Designing a minibinder against a ribonuclease P protein

The target is the ribonuclease P protein component from Actinomycetes: MLDADHRLRDPDSFRAASRRGQRAGSRMIVTHLLLPDEQQVLGVSGNPAQVGFVVSKAVGVAVVRNRVKRRLRHALRERITLLPSGAVLVVRAQPGAATASYPELVAELDRCLQRVGVASERRLEAR

Our starting minibinder has 89 residues: SLEEEAASLKNPDSKVAKALEALIRLIRAGERGEMSPEQVANKANAIAIYFGKHILRDAEAGRISEERARELFELMMEEKREIVERAAQ

The site spans the target's L35 to S45, I80 to S85 and G117 to R127. The binder meets it mainly through helix 3, assisted by helices 2 and 4. All structures and outcomes here are computed rather than measured. Each design alters the best design so far and is compared with it, and its substitutions carry forward only if it wins.

True or false: A to R at positions 41 and 46 would boost the binder's affinity.

Prediction: False; affinity drops sharply. On helix 3, A41 grazes target T81 and A46 rests against target P84. With the arginines, no reliable binding arrangement emerges, suggesting that at least one site cannot house a long, charged side chain.

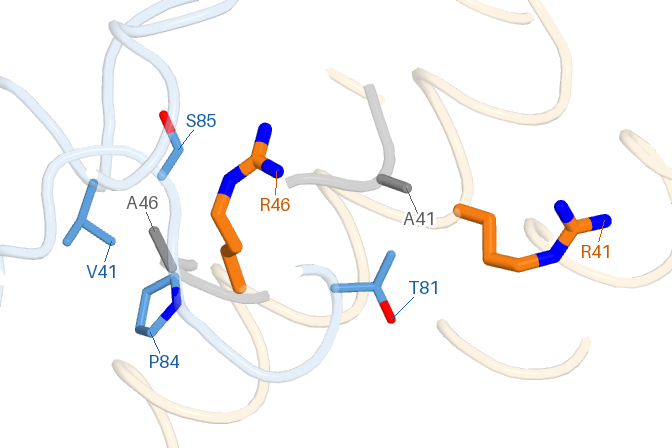
A to R at positions 41 and 46, with old side chains gray, new ones orange, and target V41, T81, P84 and S85 blue. The close-ups each come from a single predicted structure, whose polar contacts are dashed; the description keeps to bonds found in a majority of the models.

What is the binding consequence of R to E at position 25 with I to M at position 49?

Prediction: Reduced binding. On helix 2, position 25 loses its hydrogen bond to the backbone of target L42. On helix 3, methionine keeps isoleucine's contacts with target L35, P84 and G117 and adds L33. Either the lost bond or methionine's flexibility could be responsible.

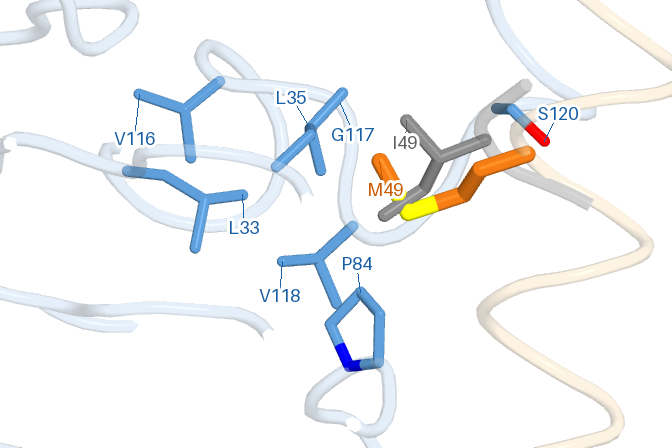
I to M at position 49, beside target L33, L35, P84 and G117.

Does N to Q at position 42, with A to Q at position 88, strengthen binding?

Prediction: Yes, binding strengthens, and both substitutions carry forward. On helix 3, the longer amide at 42 trades hydrogen bonds to the target backbone at T81 and L83 for one at A49, keeping those to I80 and S85. On helix 4, Q88 just reaches target T81. Extra reach at 42 may help, though its effect is not isolated.

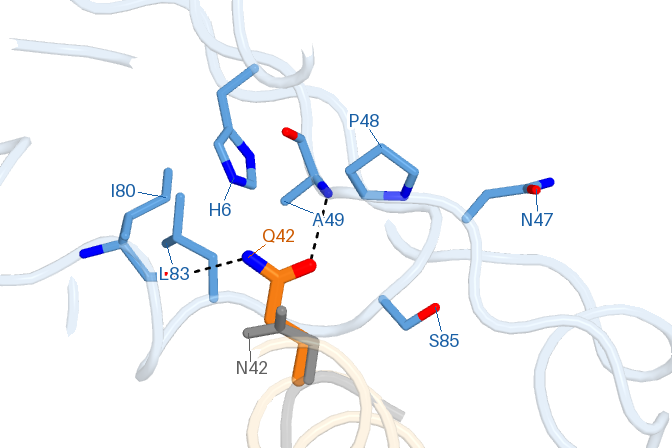
N to Q at position 42, beside target A49, I80, L83 and S85.

True or false: Q to K at position 39 with A to I at position 46 would raise affinity.

Prediction: False; affinity falls steeply, and the binder cannot be placed with confidence. Its Q39 only brushes target G46, whereas its A46 sits against target P84. Another setback with a larger residue at 46 suggests that space there is tight.

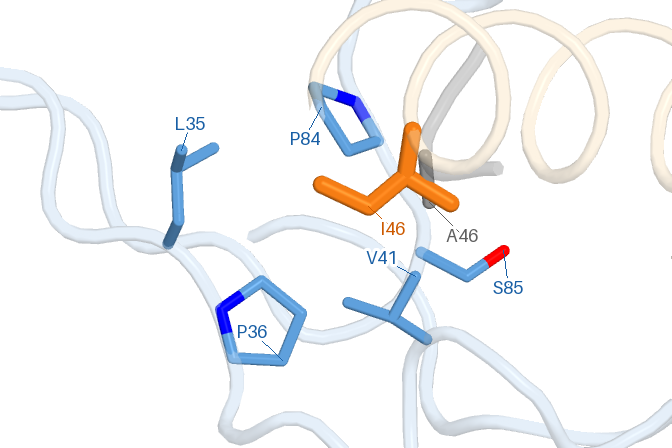
A to I at position 46, beside target L35, V41 and P84.

How would you summarise the effect of K to M at position 15 with K to F at position 43?

Prediction: Greatly reduced binding, with no dependable model of the complex. On helix 2, K15 forms a salt bridge with target E38, while K43 on helix 3 hydrogen bonds to the target backbone at Q40, V41, G43 and S45. Neither hydrophobic replacement can supply those interactions, which probably explains the loss.

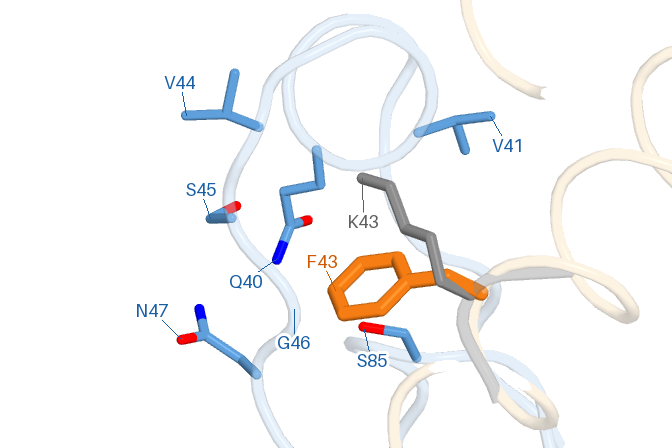
K to F at position 43, overlaid on the earlier design's pose, near target Q40, V41 and S45.

Does K to F at position 15, with Q to Y at position 42, tighten binding?

Prediction: No, binding gets far weaker, and the binder's placement becomes uncertain. Phenylalanine cannot keep the salt bridge to target E38, and a rigid tyrosine may not fit where glutamine reaches the target backbone at A49 and I80.

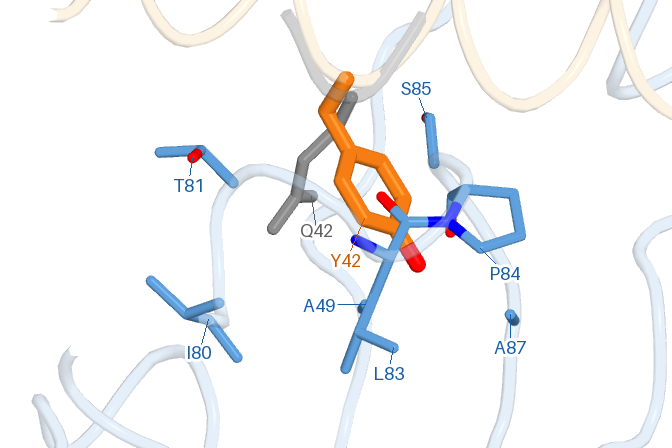
Q to Y at position 42, overlaid on the earlier design's pose, near target A49, I80 and S85.

True or false: I to A at position 49 with G to A at position 52 would improve affinity.

Prediction: False; affinity goes down. Shortening 49 preserves contact with target L35 but gives up P84 and G117, while the new methyl at 52 merely skims target S120, E121 and L124. Lost hydrophobic packing is a plausible cause, though contacts also shift elsewhere.

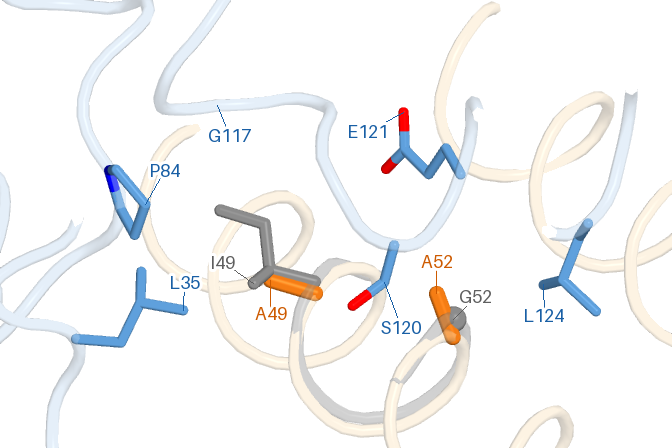
I to A at position 49 and G to A at position 52, beside target L35, P84, G117 and S120.

What happens to binding with E to Y at position 38 and K to T at position 53?

Prediction: Greatly reduced binding. On helix 3, tyrosine retains glutamate's hydrogen bond to target H6 and its contact with T81, and adds packing against H6. Position 53 hardly meets target S120 either way. Binder Q42 switches a bond from target A49 to L83, but the contacts do not explain so large a drop.

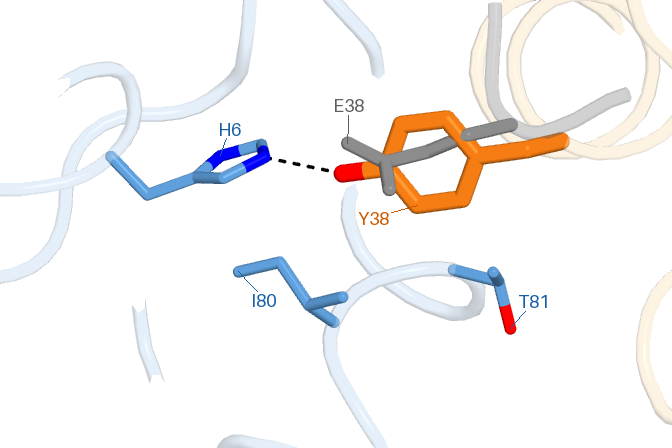
E to Y at position 38, beside target H6, I80 and T81.

Does A to L at position 19, with L to I at position 56, strengthen binding?

Prediction: No, it weakens. On helix 2, L19 settles against target L42, but its neighbour K18 loses that contact, so the gain may be only an exchange. Isoleucine at 56 meets the same target residues as leucine: S120, R123 and L124. Among other shifts, binder Q42 again loses its bond to target A49.

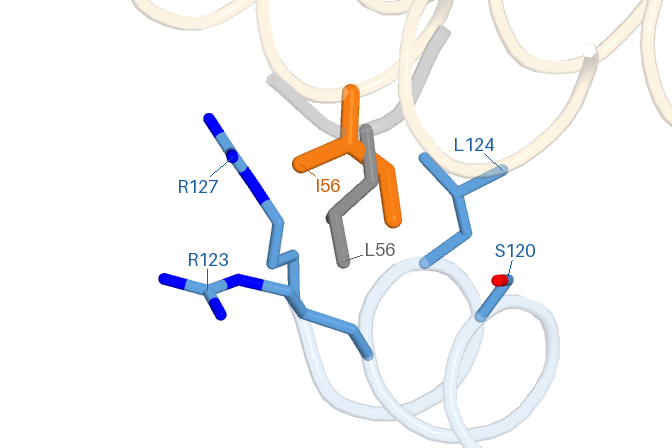
L to I at position 56, beside target S120, R123 and L124.

True or false: Q to H at position 42 with E to Y at position 66 would boost affinity.

Prediction: False; affinity falls a long way. Histidine bonds to the target backbone at L83 in place of A49 and I80, and binder I49 loses target P84. On helix 4, position 66 goes from grazing target R127 to hydrogen bonding with it and lying against L124. Gains at the edge apparently cannot offset a disturbed centre.

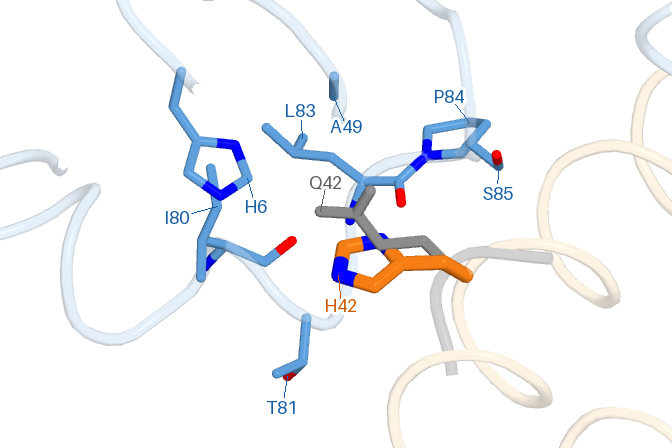
Q to H at position 42, beside target A49, I80, L83 and S85.

What is the binding consequence of K to P at position 10 with E to L at position 38?

Prediction: Enhanced binding, so both substitutions stay. Leucine gives up the hydrogen bond to target H6 but nestles against I80 as well as T81, suggesting that this patch suits an aliphatic side chain. Binder Q88 gains a hydrogen bond to target T81. Position 10 makes no lasting contact, although proline might help by stiffening its loop.

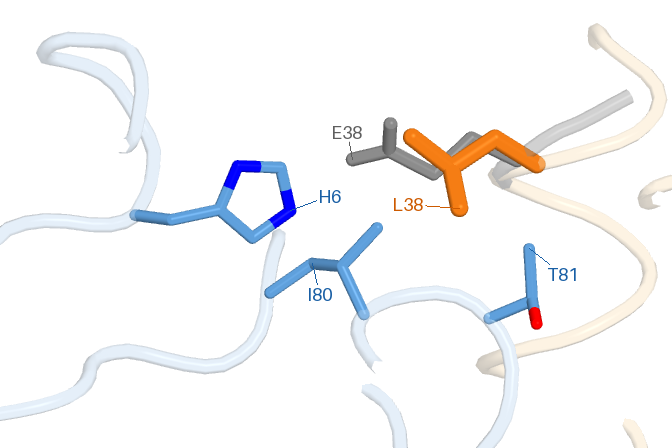
E to L at position 38, beside target H6, I80 and T81.

Does A to T at position 19, with K to E at position 43, improve binding?

Prediction: No, binding gets weaker. Threonine gains packing against target L42. Glutamate bonds to target G46 and S85 but abandons lysine's backbone partners, Q40, V41, G43 and S45. Those likely present carbonyl oxygens at the end of a target helix, which favor a positive hydrogen bond donor.

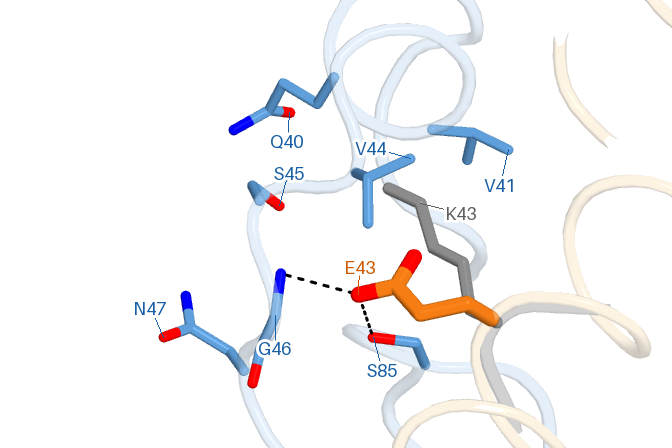
K to E at position 43, beside target Q40, V41, G46 and S85.

True or false: N to I at position 45 with E to D at position 60 would raise affinity.

Prediction: False; affinity stays about level. On helix 3, isoleucine loses asparagine's hydrogen bonds to the target backbone at T81, L82 and L83, yet still lies against L82, L83 and P84. Aspartate keeps the salt bridge to target R123 and adds one to R127. Gains and losses may cancel.

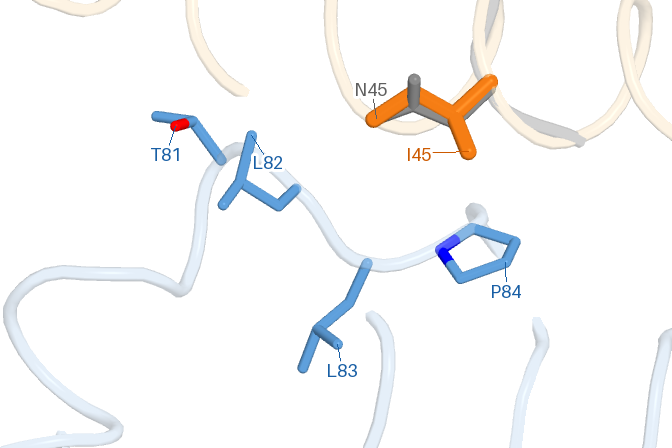
N to I at position 45, beside target T81, L82, L83 and P84.

How does binding respond to K to W at position 18 with K to N at position 43?

Prediction: Reduced binding. Tryptophan contacts target L42 just as lysine does. Asparagine, like glutamate, bonds to target G46 and S85 in place of lysine's backbone partners. Seeing this with a neutral residue suggests that lysine's reach and positive charge are what is missed.

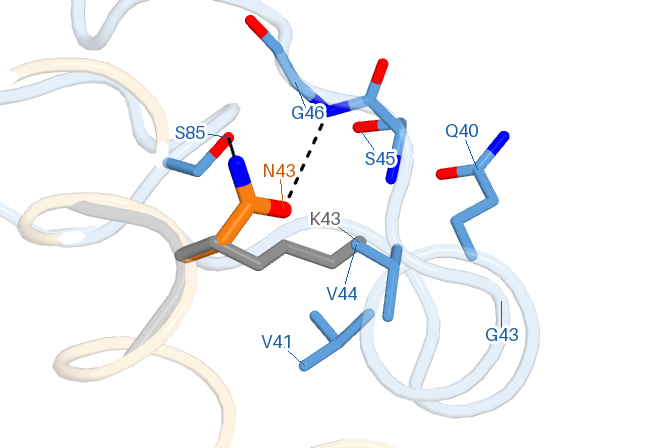
K to N at position 43, beside target Q40, G43, G46 and S85.

Does N to M at position 45, with K to Q at position 53, strengthen binding?

Prediction: No, binding stays about the same. Methionine leans on target L82 and P84 without asparagine's hydrogen bonds, and position 53 remains on the fringe. Together with the isoleucine result, this suggests that hydrophobic packing can stand in for those bonds.

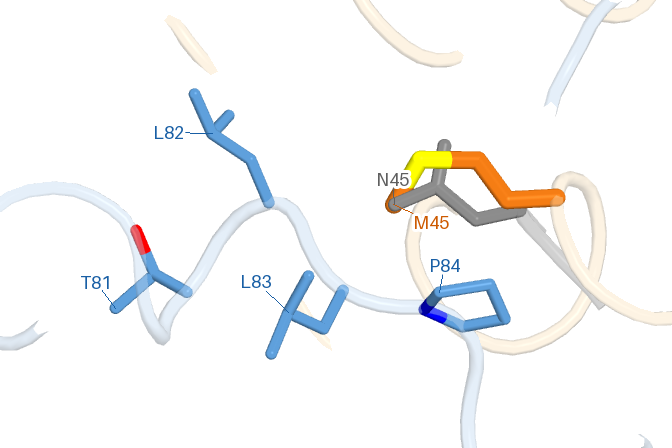
N to M at position 45, beside target L82 and P84.

True or false: A to Y at position 46 with I to Y at position 49 would increase affinity.

Prediction: False; affinity drops heavily. Binder Y46 extends beyond target P84 to L35, P36 and V41, but binder Y49 loses target P84 and G117, and binder Y50 loses its hydrogen bond to target E38. The rings probably overcrowd this closely fitted region.

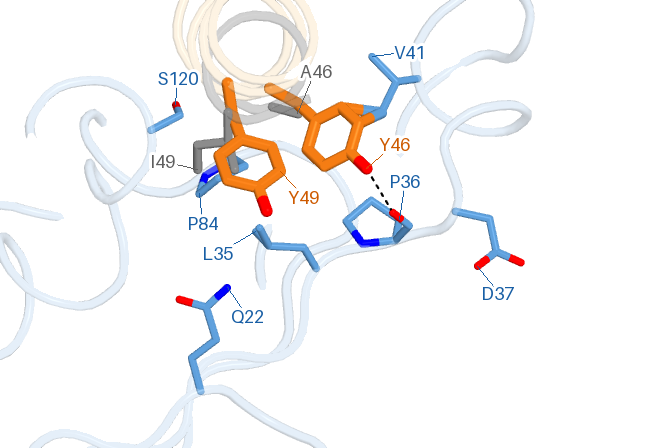
A to Y at position 46 and I to Y at position 49, beside target L35, P36, V41 and P84.

What follows for binding from R to E at position 25 with K to R at position 80?

Prediction: Enhanced binding, and both substitutions are kept. Position 25 loses its bond to the backbone of target L42, and R80 on helix 4 only grazes target L82, so the contacts do not explain the gain. The same glutamate appears in the weaker design with methionine at 49, which casts suspicion on that methionine, although the backgrounds differ.

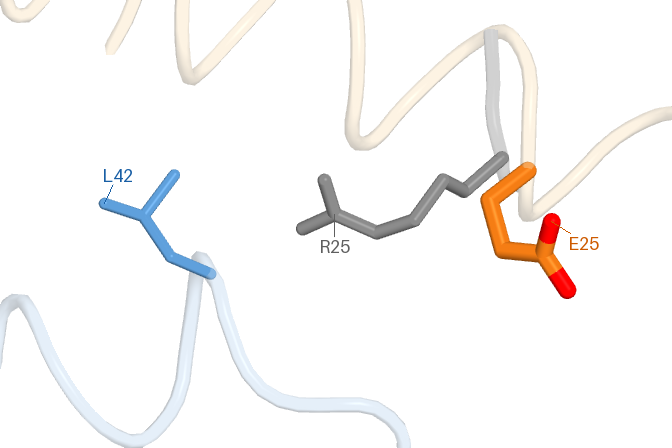
R to E at position 25, near target L42.

Does S to G at position 1, with F to H at position 73, tighten binding?

Prediction: No, it weakens. Position 1 has no stable contact before or after. On helix 4, phenylalanine covers target E121 and L124, whereas histidine retains only L124. The smaller, more polar ring probably fits this target helix less well.

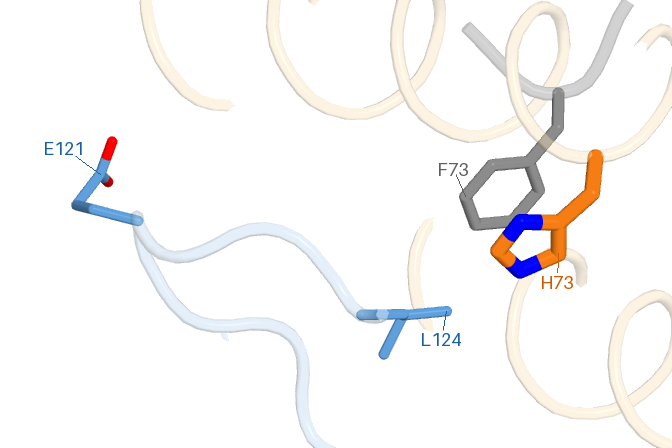
F to H at position 73, beside target E121 and L124.

The best design overall carries K to P at position 10, R to E at position 25, E to L at position 38, N to Q at position 42, K to R at position 80 and A to Q at position 88. Its interface is modelled with confidence, and it is predicted to bind far better than the start.

Its sequence is: SLEEEAASLPNPDSKVAKALEALIELIRAGERGEMSPLQVAQKANAIAIYFGKHILRDAEAGRISEERARELFELMMEERREIVERAQQ

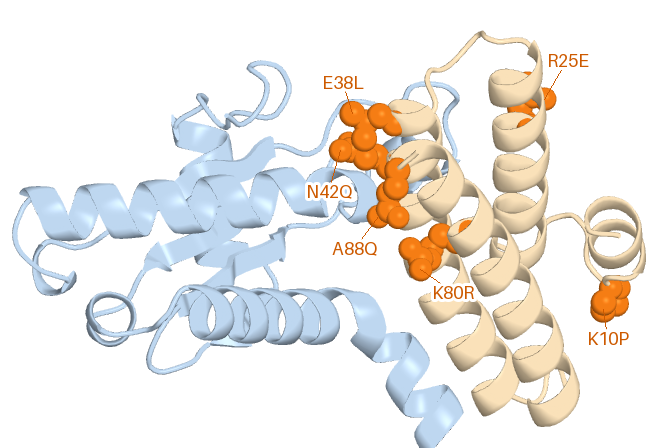
The whole final complex, with the target pale blue, the binder pale orange and side chains that differ from the start as orange spheres.

So what does this target want? Because substitutions come in pairs, each preference is an inference. The predictions favor a helix 3 that hydrogen bonds to exposed target backbone, using glutamine at 42 and lysine at 43. Around these they favor close nonpolar packing: leucine at 38 against target I80 and T81, a small alanine at 46 against target P84, and isoleucine at 49 against target L35 and P84. Position 45 accepts asparagine, isoleucine or methionine.

On the flanks, the favored design keeps binder K15 and Y50 against target E38, an acid at 60 facing target R123, and binder L56 and F73 against target L124. The predictions argue against enlarging 46, shrinking 49, replacing the lysine at 43, putting histidine at 73, or placing aromatic rings at 38, 42 or 49.